# Antibody replacements at the surface of a phage tail assembly protein

Target, a phage tail assembly protein from *Methylobacterium tardum*: MSGGVEITLDHPIESDGVTHNVITVRPPTAEDFRRARRGNFTRYARGMALAAIVTGCSRDVLRKMEEADAAKVDDFLLRHSA

Starting antibody Fv: VH: QVQLQESGAELVRPGASVKLSCKASGYILFNRYMNWVKQRPGQGLEWIGNIKPDDDKTNYNQKFKDKATLTVDKSSNTAYIQLSSPTSEDSAVYYCTRLFSTLYYWGQGTTLTVSA VL: DIQLTQSPALMSASPGEKVTMTCSASSSVNNVYWYQQKPRSSPKPWIYLTSKLASGVPARFSGSGSGTSYSLTISSMEAEDAATYYCQQVSQSPRTFGGGTKLELK

The predicted pose of the binder on its target:
């Protein structure tokens, strides 16, 4: 994955019979931010949409993600959103 | 920078409902709770509860369930705590705090004084 | 609810002394967080995930522990270390704080 990293989840997620122990997150592009804004009118909805775009995870997986694991995604995104 | 800016000090009479605010700035995060903490003068920290803006899920300390109501305005990225029927026991500093990356960041605190 | 008991509630130390304070949980937790608070200030993150120092915290501070027993240690007391220290668990709701250890300069 170009510029992406694997994030190990402290709290694995079960979704559609699949266990997610690791997710991959890539740096966001300007287009990713534009896509995240489309139809998402609050900063929280945009945050969820951006996470879905850059991780490729379903919303079910993202909604089940524990706060501390979601924070790892934020940490990566913050480092690559300059 | 991540910043939590709390509303200014309040002086209220007993029974007059009060609503304190905490505006978050900086990068918007998913699956993150905003926590509220009470500290009476010269005393320790009490966790009141939290709210997750993504779905408005709330968790309350049983001690505060009938005292505090937590809400969020997603459009302004602002969390609120409303205190019903304040008494002198509610005079305290109220902090908002949340996880960013690895640390819990705190607002500057809002002093509430309930006059006798 | 998980109760956190901090000991001692109050202690004094002279410059250069080793300081150790404890945080005991009524049942097992994954980690504790430590905060330093000085008068008229909000609590500051001090130690996170039991043993990791927040940015800007002097290396003389350390944290350790697991399960129900956690500690904060200052290898050599400095005047600026006089403050109240709180531990917190976030493993279970309600999230809880210890009662605090007030550390005074002797």
């Amino acid at each position: 994955m170009s510029g992406g990293v694997e994030i190990t989840l402290d709290h694995p997620i079960e979704s559609d019979g699949v266990t997610h122990n690791v997710i991959t997150v890539r740096p966001p592009t300007a287009e990713d931010f534009r896509r995240a804004r489309r139809g998402n009118f609050t900063r929280y909805a945009r945050g969820m949409a951006l996470a879905a775009i850059v991780t490729g995870c379903s919303r079910d997986v993202l909604r089940k993600m524990e706060e501390a694991d979601a924070a790892k995604v934020d940490d990566f995104l913050l480092r690559h959103s300059a | 920078q991540v910043q939590l800016q709390e509303s200014g000090a309040e002086l209220v009479r007993p029974g007059a409902s009060v609503k304190l605010s905490c505006k978050a700035s900086g990068y918007i995060l998913f699956n993150r709770y905003m926590n509220w903490v009470k500290q009476r003068p010269g005393q320790g920290l009490e966790w009141i509860g939290n709210i997750k803006p993504d779905d408005d899920k709330t968790n309350y300390n049983q001690k505060f369930k009938d005292k505090a109501t937590l809400t969020v305005d997603k459009s302004s990225n602002t969390a609120y705590i409303q205190l019903s029927s304040p008494t002198s026991e509610d005079s305290a500093v109220y902090y908002c705090t949340r996880l960013f990356s690895t640390l819990y960041y705190w607002g500057q605190g809002t002093t509430l004084t309930v006059s006798a | 609810d998980i109760q956190l008991t901090q000991s001692p509630a109050l202690m004094s130390a002279s410059p250069g002394e080793k300081v150790t304070m404890t945080c005991s949980a009524s049942s097992s937790v994954n980690n504790v967080y430590w905060y330093q608070q000085k008068p008229r200030s909000s609590p500051k993150p001090w130690i996170y995930l039991t043993s990791k120092l927040a940015s800007g915290v002097p290396a003389r501070f350390s944290g350790s522990g697991s399960g129900t027993s956690y500690s904060l240690t200052i290898s050599s007391m400095e005047a600026e270390d006089a403050a109240t220290y709180y531990c917190q668990q976030v493993s279970q709701s309600p999230r809880t704080f210890g009662g605090g250890t007030k550390l005074e300069l002797k």

The site is mostly helical. The starting antibody covers a hydrophobic patch around Met48 and Met65, along with Tyr44 and the acidic Glu67, Asp74 and Asp75. Antibody residues are marked VH or VL and numbered sequentially along each chain; unmarked residues are the target's.

Every structure and outcome here is predicted, and none rests on a binding measurement. Each mutant is built on and compared with the reference, the best design so far.

## The heavy-chain loops and the VL edge

The first mutant changes VH isoleucine 28 to valine and VH leucine 99 to serine. The isoleucine grazes Arg43, and the leucine rests on Glu67 and Ala71. The mutant ranks lower. Serine hardly reaches either partner and the antibody shifts, so lost packing is a plausible cause.

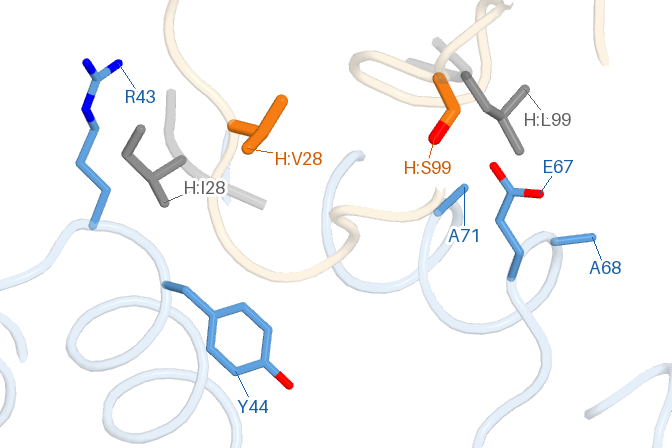
VH isoleucine 28 to valine and leucine 99 to serine near Arg43, Glu67 and Ala71, with old side chains gray, new ones orange and target residues blue. Only one of the repeated predictions is pictured each time, with dashes for its possible hydrogen bonds; the description keeps to bonds found in a majority of the models.

VH leucine 29 to serine is paired with VL asparagine 30 to arginine. The leucine lies against Asp74; the asparagine has no stable partner. Predicted to bind better, this mutant becomes the reference. Serine sits lightly by Asp74, arginine approaches Asp10 and His11, and VH Tyr33 now meets Glu67. Both new side chains may suit their acidic surroundings.

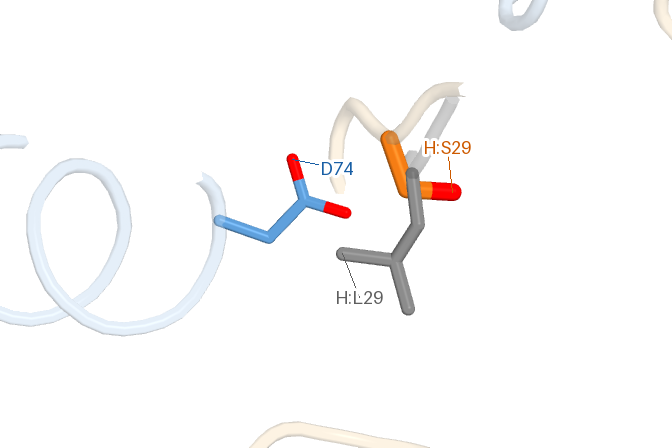
VH leucine 29 to serine beside Asp74.

Next come VH lysine 52 to arginine, VH threonine 102 to leucine and VL serine 93 to tyrosine. Only the lysine touches the target, faintly, at Arg63. The modelled interaction gets stronger, and all three are kept. Arginine hydrogen-bonds to the Arg63 backbone, leucine covers Ala71, Lys72 and Asp75, and tyrosine hydrogen-bonds to Glu66. Each adds contact, so credit cannot be divided.

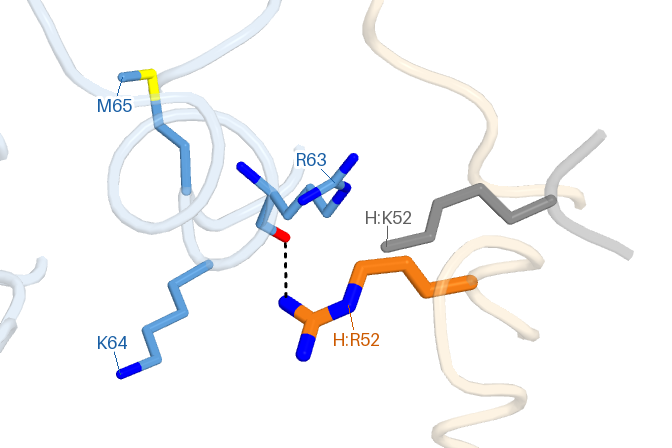
VH lysine 52 to arginine near Arg63, Lys64 and Met65.

## CDR-H1 and the surrounding polar contacts

One mutant combines VH isoleucine 28 to phenylalanine, VH arginine 32 to proline and VL arginine 95 to tyrosine. These positions contact, respectively, Arg43 and Arg46, Tyr44, and the Glu66–Glu67 pair. It scores below the reference. Phenylalanine retains only Arg43, while proline still meets Tyr44. Tyrosine offers one hydrogen bond to Glu67 in place of two salt bridges, probably a poor exchange.

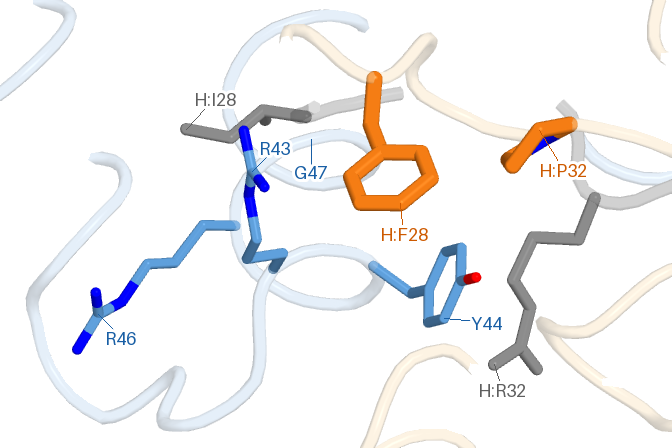
VH isoleucine 28 to phenylalanine and arginine 32 to proline near Arg43 and Tyr44.

VH phenylalanine 30 to arginine accompanies VH phenylalanine 100 to isoleucine and VL tyrosine 48 to arginine. VH Phe30 nestles among Met48, Ala51, Leu62, Met65, Ala70 and Val73; VH Phe100 touches Asp74, and the tyrosine brushes Arg79. Predicted binding is worse. VH Arg30 gains a salt bridge to Asp74 but covers less of the hydrophobic pocket, isoleucine loses contact, and VL Arg48 brings positive charge near Arg79. Any of these could contribute.

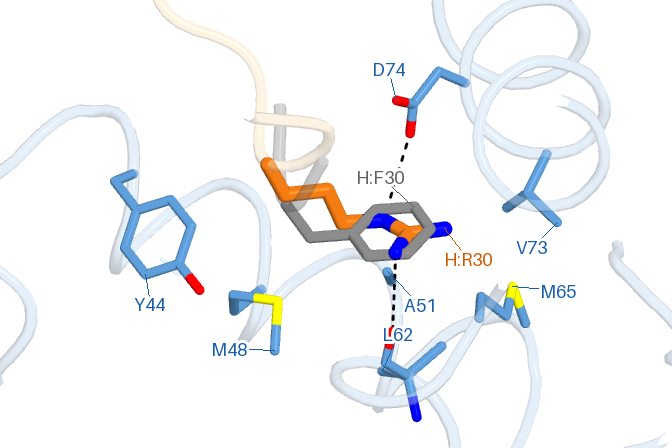
VH phenylalanine 30 to arginine among Met48, Ala51, Leu62 and Asp74.

VH isoleucine 28 to phenylalanine and VH arginine 32 to proline, beside Arg43 and Tyr44, return with VL tyrosine 93 to serine, at the Glu66 contact. This combination ranks far lower. Proline stays on Tyr44, but phenylalanine and serine lack steady partners. Against the earlier mutant sharing both VH replacements, this suggests that losing VL Tyr93 costs more here than replacing VL Arg95.

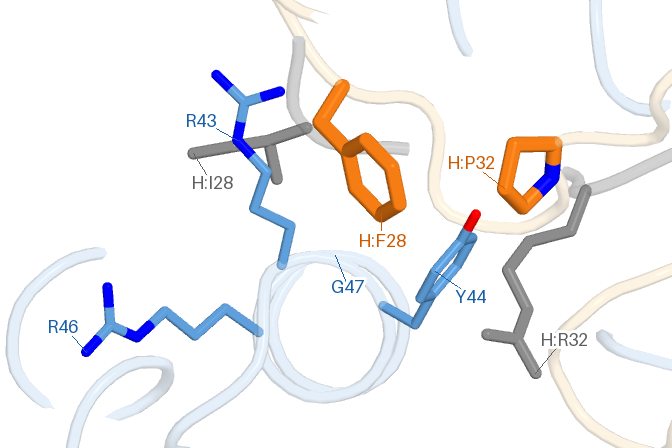
VH isoleucine 28 to phenylalanine and arginine 32 to proline, with Arg43, Tyr44 and Arg46.

Three VH replacements follow: tyrosine 27 to phenylalanine, phenylalanine 30 to serine and asparagine 35 to threonine. The original residues skim Arg43, fill the pocket and hydrogen-bond to Glu67, respectively. The modelled interaction gets much weaker. VH Phe27 reaches Asp74, but serine touches only Tyr44 and Met48, and threonine loses the hydrogen bond. The largely vacated pocket is a likely contributor.

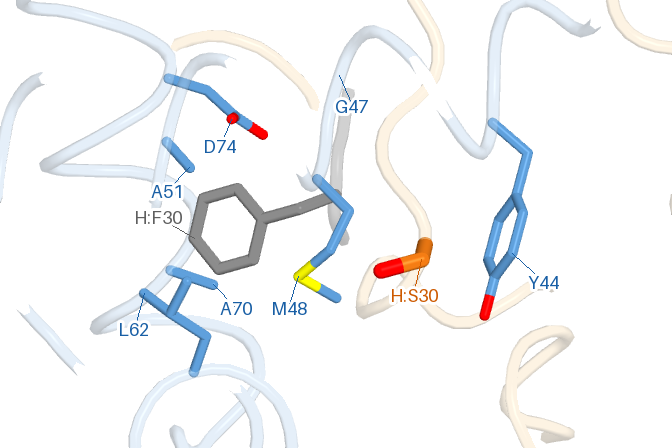
VH phenylalanine 30 to serine near Tyr44, Met48 and Leu62.

VH aspartate 54 to alanine is tested with VL arginine 95 to tyrosine. The aspartate hydrogen-bonds to Tyr44 and leans on Arg63; the arginine pairs with Glu66 and Glu67. The mutant scores far below the reference. Alanine makes no lasting contact, and tyrosine again only hydrogen-bonds to Glu67. Giving up polar contacts in two places at once may explain the drop.

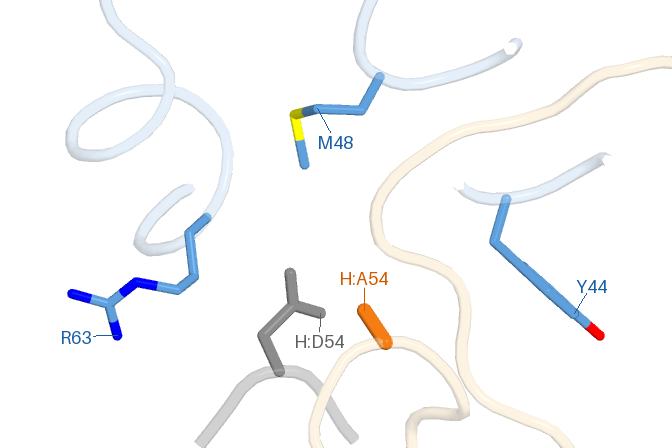
VH aspartate 54 to alanine near Tyr44 and Arg63.

An aromatic set changes VH tyrosine 27 to phenylalanine, phenylalanine 30 to tryptophan and tyrosine 33 to phenylalanine. These sit near Arg43, in the pocket, and on Glu66 and Glu67, respectively. It is predicted to bind worse. Tryptophan keeps the pocket contacts and hydrogen-bonds to Asp74, while VH Phe33 loses Glu66. The contacts do not clearly explain the result.

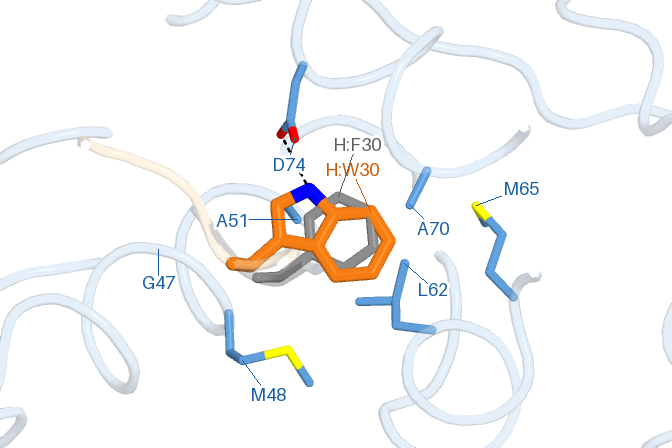
VH phenylalanine 30 to tryptophan among Met48, Met65 and Asp74.

## The acidic surface and the Tyr44 flank

VH serine 101 to aspartate joins VL arginine 30 to lysine and VL serine 91 to valine. VH Ser101 hydrogen-bonds to Asp75, the arginine now forms a salt bridge with Asp10, and VL Ser91 grazes His11. The mutant ranks much lower. Lysine preserves the bridge, and the valine backbone hydrogen-bonds to His11. Aspartate places negative charge beside Asp75, making repulsion the likeliest explanation.

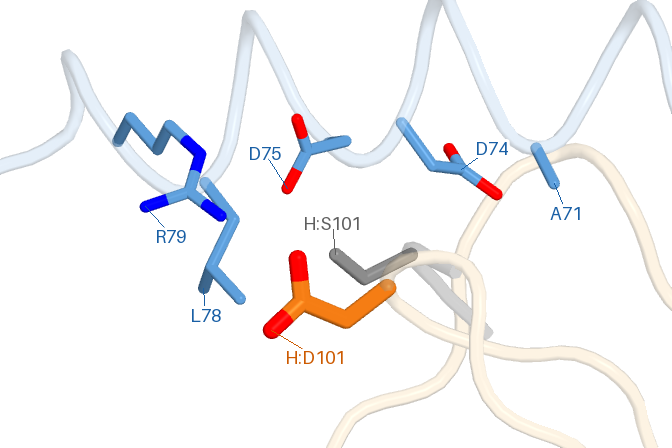
VH serine 101 to aspartate near Asp75 and Leu78.

Another mutant changes VH serine 29 to leucine, tyrosine 33 to serine and asparagine 35 to tyrosine. VH Ser29 hydrogen-bonds to Asp74 in the reference, VH Tyr33 covers Glu66 and Glu67, and VH Asn35 hydrogen-bonds to Glu67. The modelled interaction weakens sharply. Leucine contacts Asp74 and Leu77 without the hydrogen bond. Both other replacements hydrogen-bond to Glu67, but VH Arg52 and VH Asp54 lose contacts, suggesting a wider disturbance.

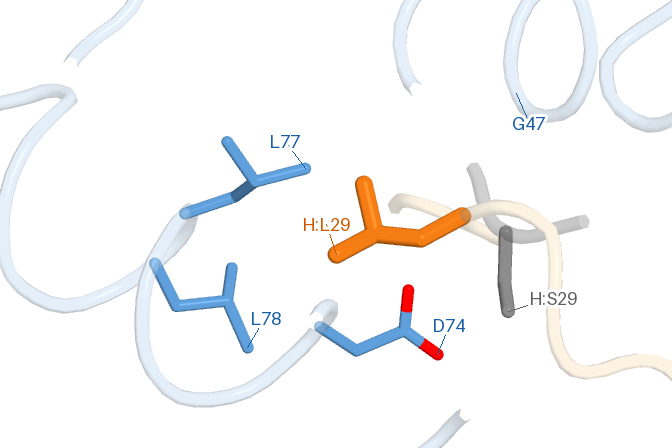
VH serine 29 to leucine near Asp74 and Leu77.

VH arginine 32 to proline and aspartate 54 to alanine are now combined with VH proline 53 to valine. The arginine touches Tyr44, the aspartate Tyr44 and Arg63, and the original proline nothing consistently. This mutant scores above the reference and replaces it. VH Pro32 rests on Tyr44, valine brushes it, and alanine stays clear. VH Phe30 gains a backbone hydrogen bond to Asp74, so the loops may settle differently. VH Pro32 and VH Ala54 each appeared in lower-ranking mutants, so their value seems to depend on the accompanying replacements.

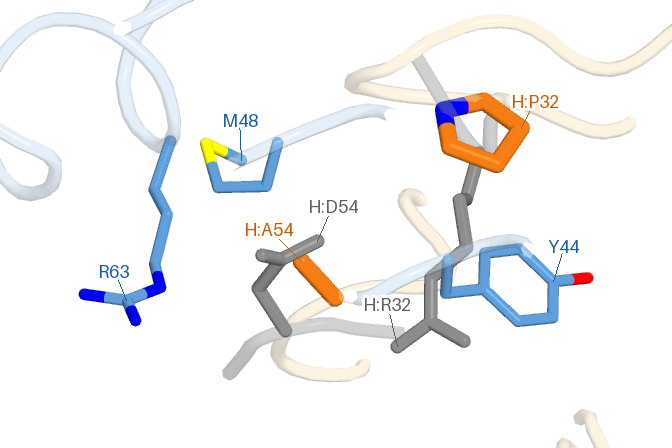
VH aspartate 54 to alanine and arginine 32 to proline near Tyr44, Met48 and Arg63.

## CDR-H3, CDR-H1 and their neighbours

VH leucine 102 to phenylalanine comes with VL arginine 30 to proline and VL tyrosine 93 to glutamate. The leucine spans Ala71, Lys72 and Asp75; the VL residues engage Asp10 and Glu66, respectively. Predicted binding declines. Phenylalanine keeps the leucine's partners, but both VL positions disengage, and VL Arg95 loses its bridge to Glu66. The VL losses probably dominate, with glutamate ill suited to an acidic neighbour.

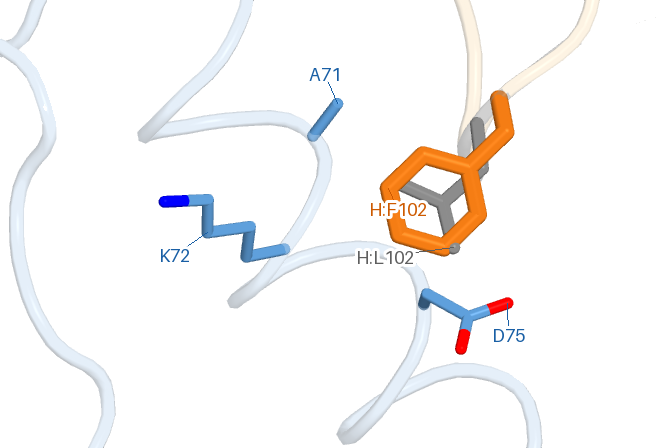
VH leucine 102 to phenylalanine beside Ala71, Lys72 and Asp75.

VH serine 29 to arginine, leucine 99 to methionine and leucine 102 to asparagine are made together. The serine hydrogen-bonds to Asp74, and the leucines flank Ala71. The mutant is predicted to bind far worse. Methionine preserves contact with Glu67 and Ala71, arginine hydrogen-bonds to Ser81 instead of Asp74, and asparagine loses contact. The missing Asp74 bond and reduced packing could both matter.

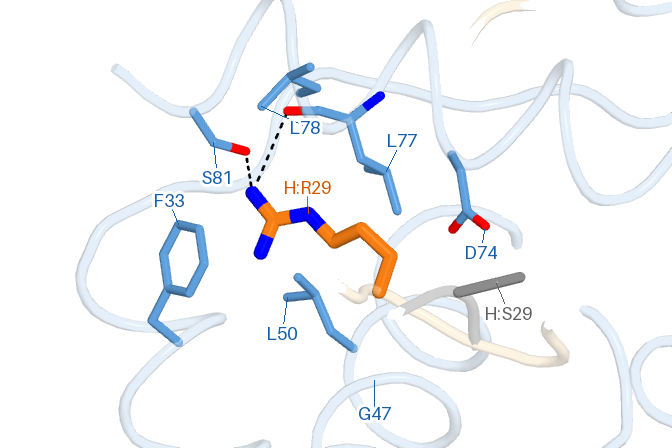
VH serine 29 to arginine near Asp74 and Ser81.

A further mutant changes VH isoleucine 28 to phenylalanine, phenylalanine 30 to threonine and arginine 52 to lysine. These contact Arg43 and Tyr44, the pocket, and the Arg63 backbone, respectively. It ranks lower. Lysine keeps the backbone bond, but VH Phe28 loses Tyr44. Threonine hydrogen-bonds to Asp74 yet retains only Ala51 within the pocket, probably too little to substitute for the ring.

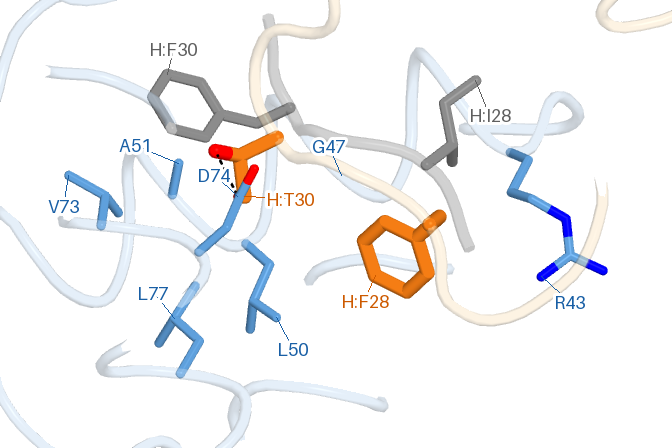
VH phenylalanine 30 to threonine and isoleucine 28 to phenylalanine near Arg43, Ala51 and Asp74.

## The complete interface

The best design carries VH Ser29, Pro32, Arg52, Val53, Ala54 and Leu102, with VL Arg30 and Tyr93. It ranks far above the start, and its interface is predicted with confidence.

Final sequence: VH: QVQLQESGAELVRPGASVKLSCKASGYISFNPYMNWVKQRPGQGLEWIGNIRVADDKTNYNQKFKDKATLTVDKSSNTAYIQLSSPTSEDSAVYYCTRLFSLLYYWGQGTTLTVSA VL: DIQLTQSPALMSASPGEKVTMTCSASSSVRNVYWYQQKPRSSPKPWIYLTSKLASGVPARFSGSGSGTSYSLTISSMEAEDAATYYCQQVSQYPRTFGGGTKLELK

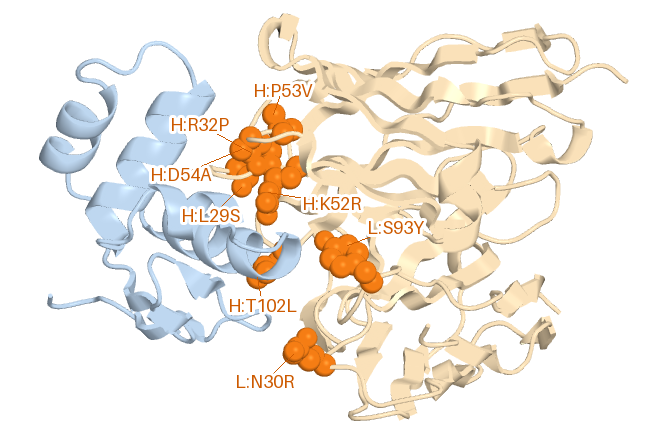
The final complex, with the target pale blue, the antibody pale orange and side chains differing from the start as orange spheres.

The predictions favor phenylalanine at VH 30 in the hydrophobic pocket, leucines at VH 99 and 102 around Ala71, and isoleucine at VH 28 against Arg43 and Tyr44. Around this core they favor partners for the target's acids: serines at VH 29 and 101 for Asp74 and Asp75, and arginine at VL 30 for Asp10. Glu66 and Glu67 are served by VH Tyr33, VH Asn35, VL Tyr93 and VL Arg95, while VH Asn31 and VH Arg52 hydrogen-bond to exposed backbone around Arg63.

They disfavor small or charged residues in the pocket, like charges facing each other, and short polar substitutes for the CDR-H3 leucines. Because every mutant carries several replacements, these preferences are inferences from combinations.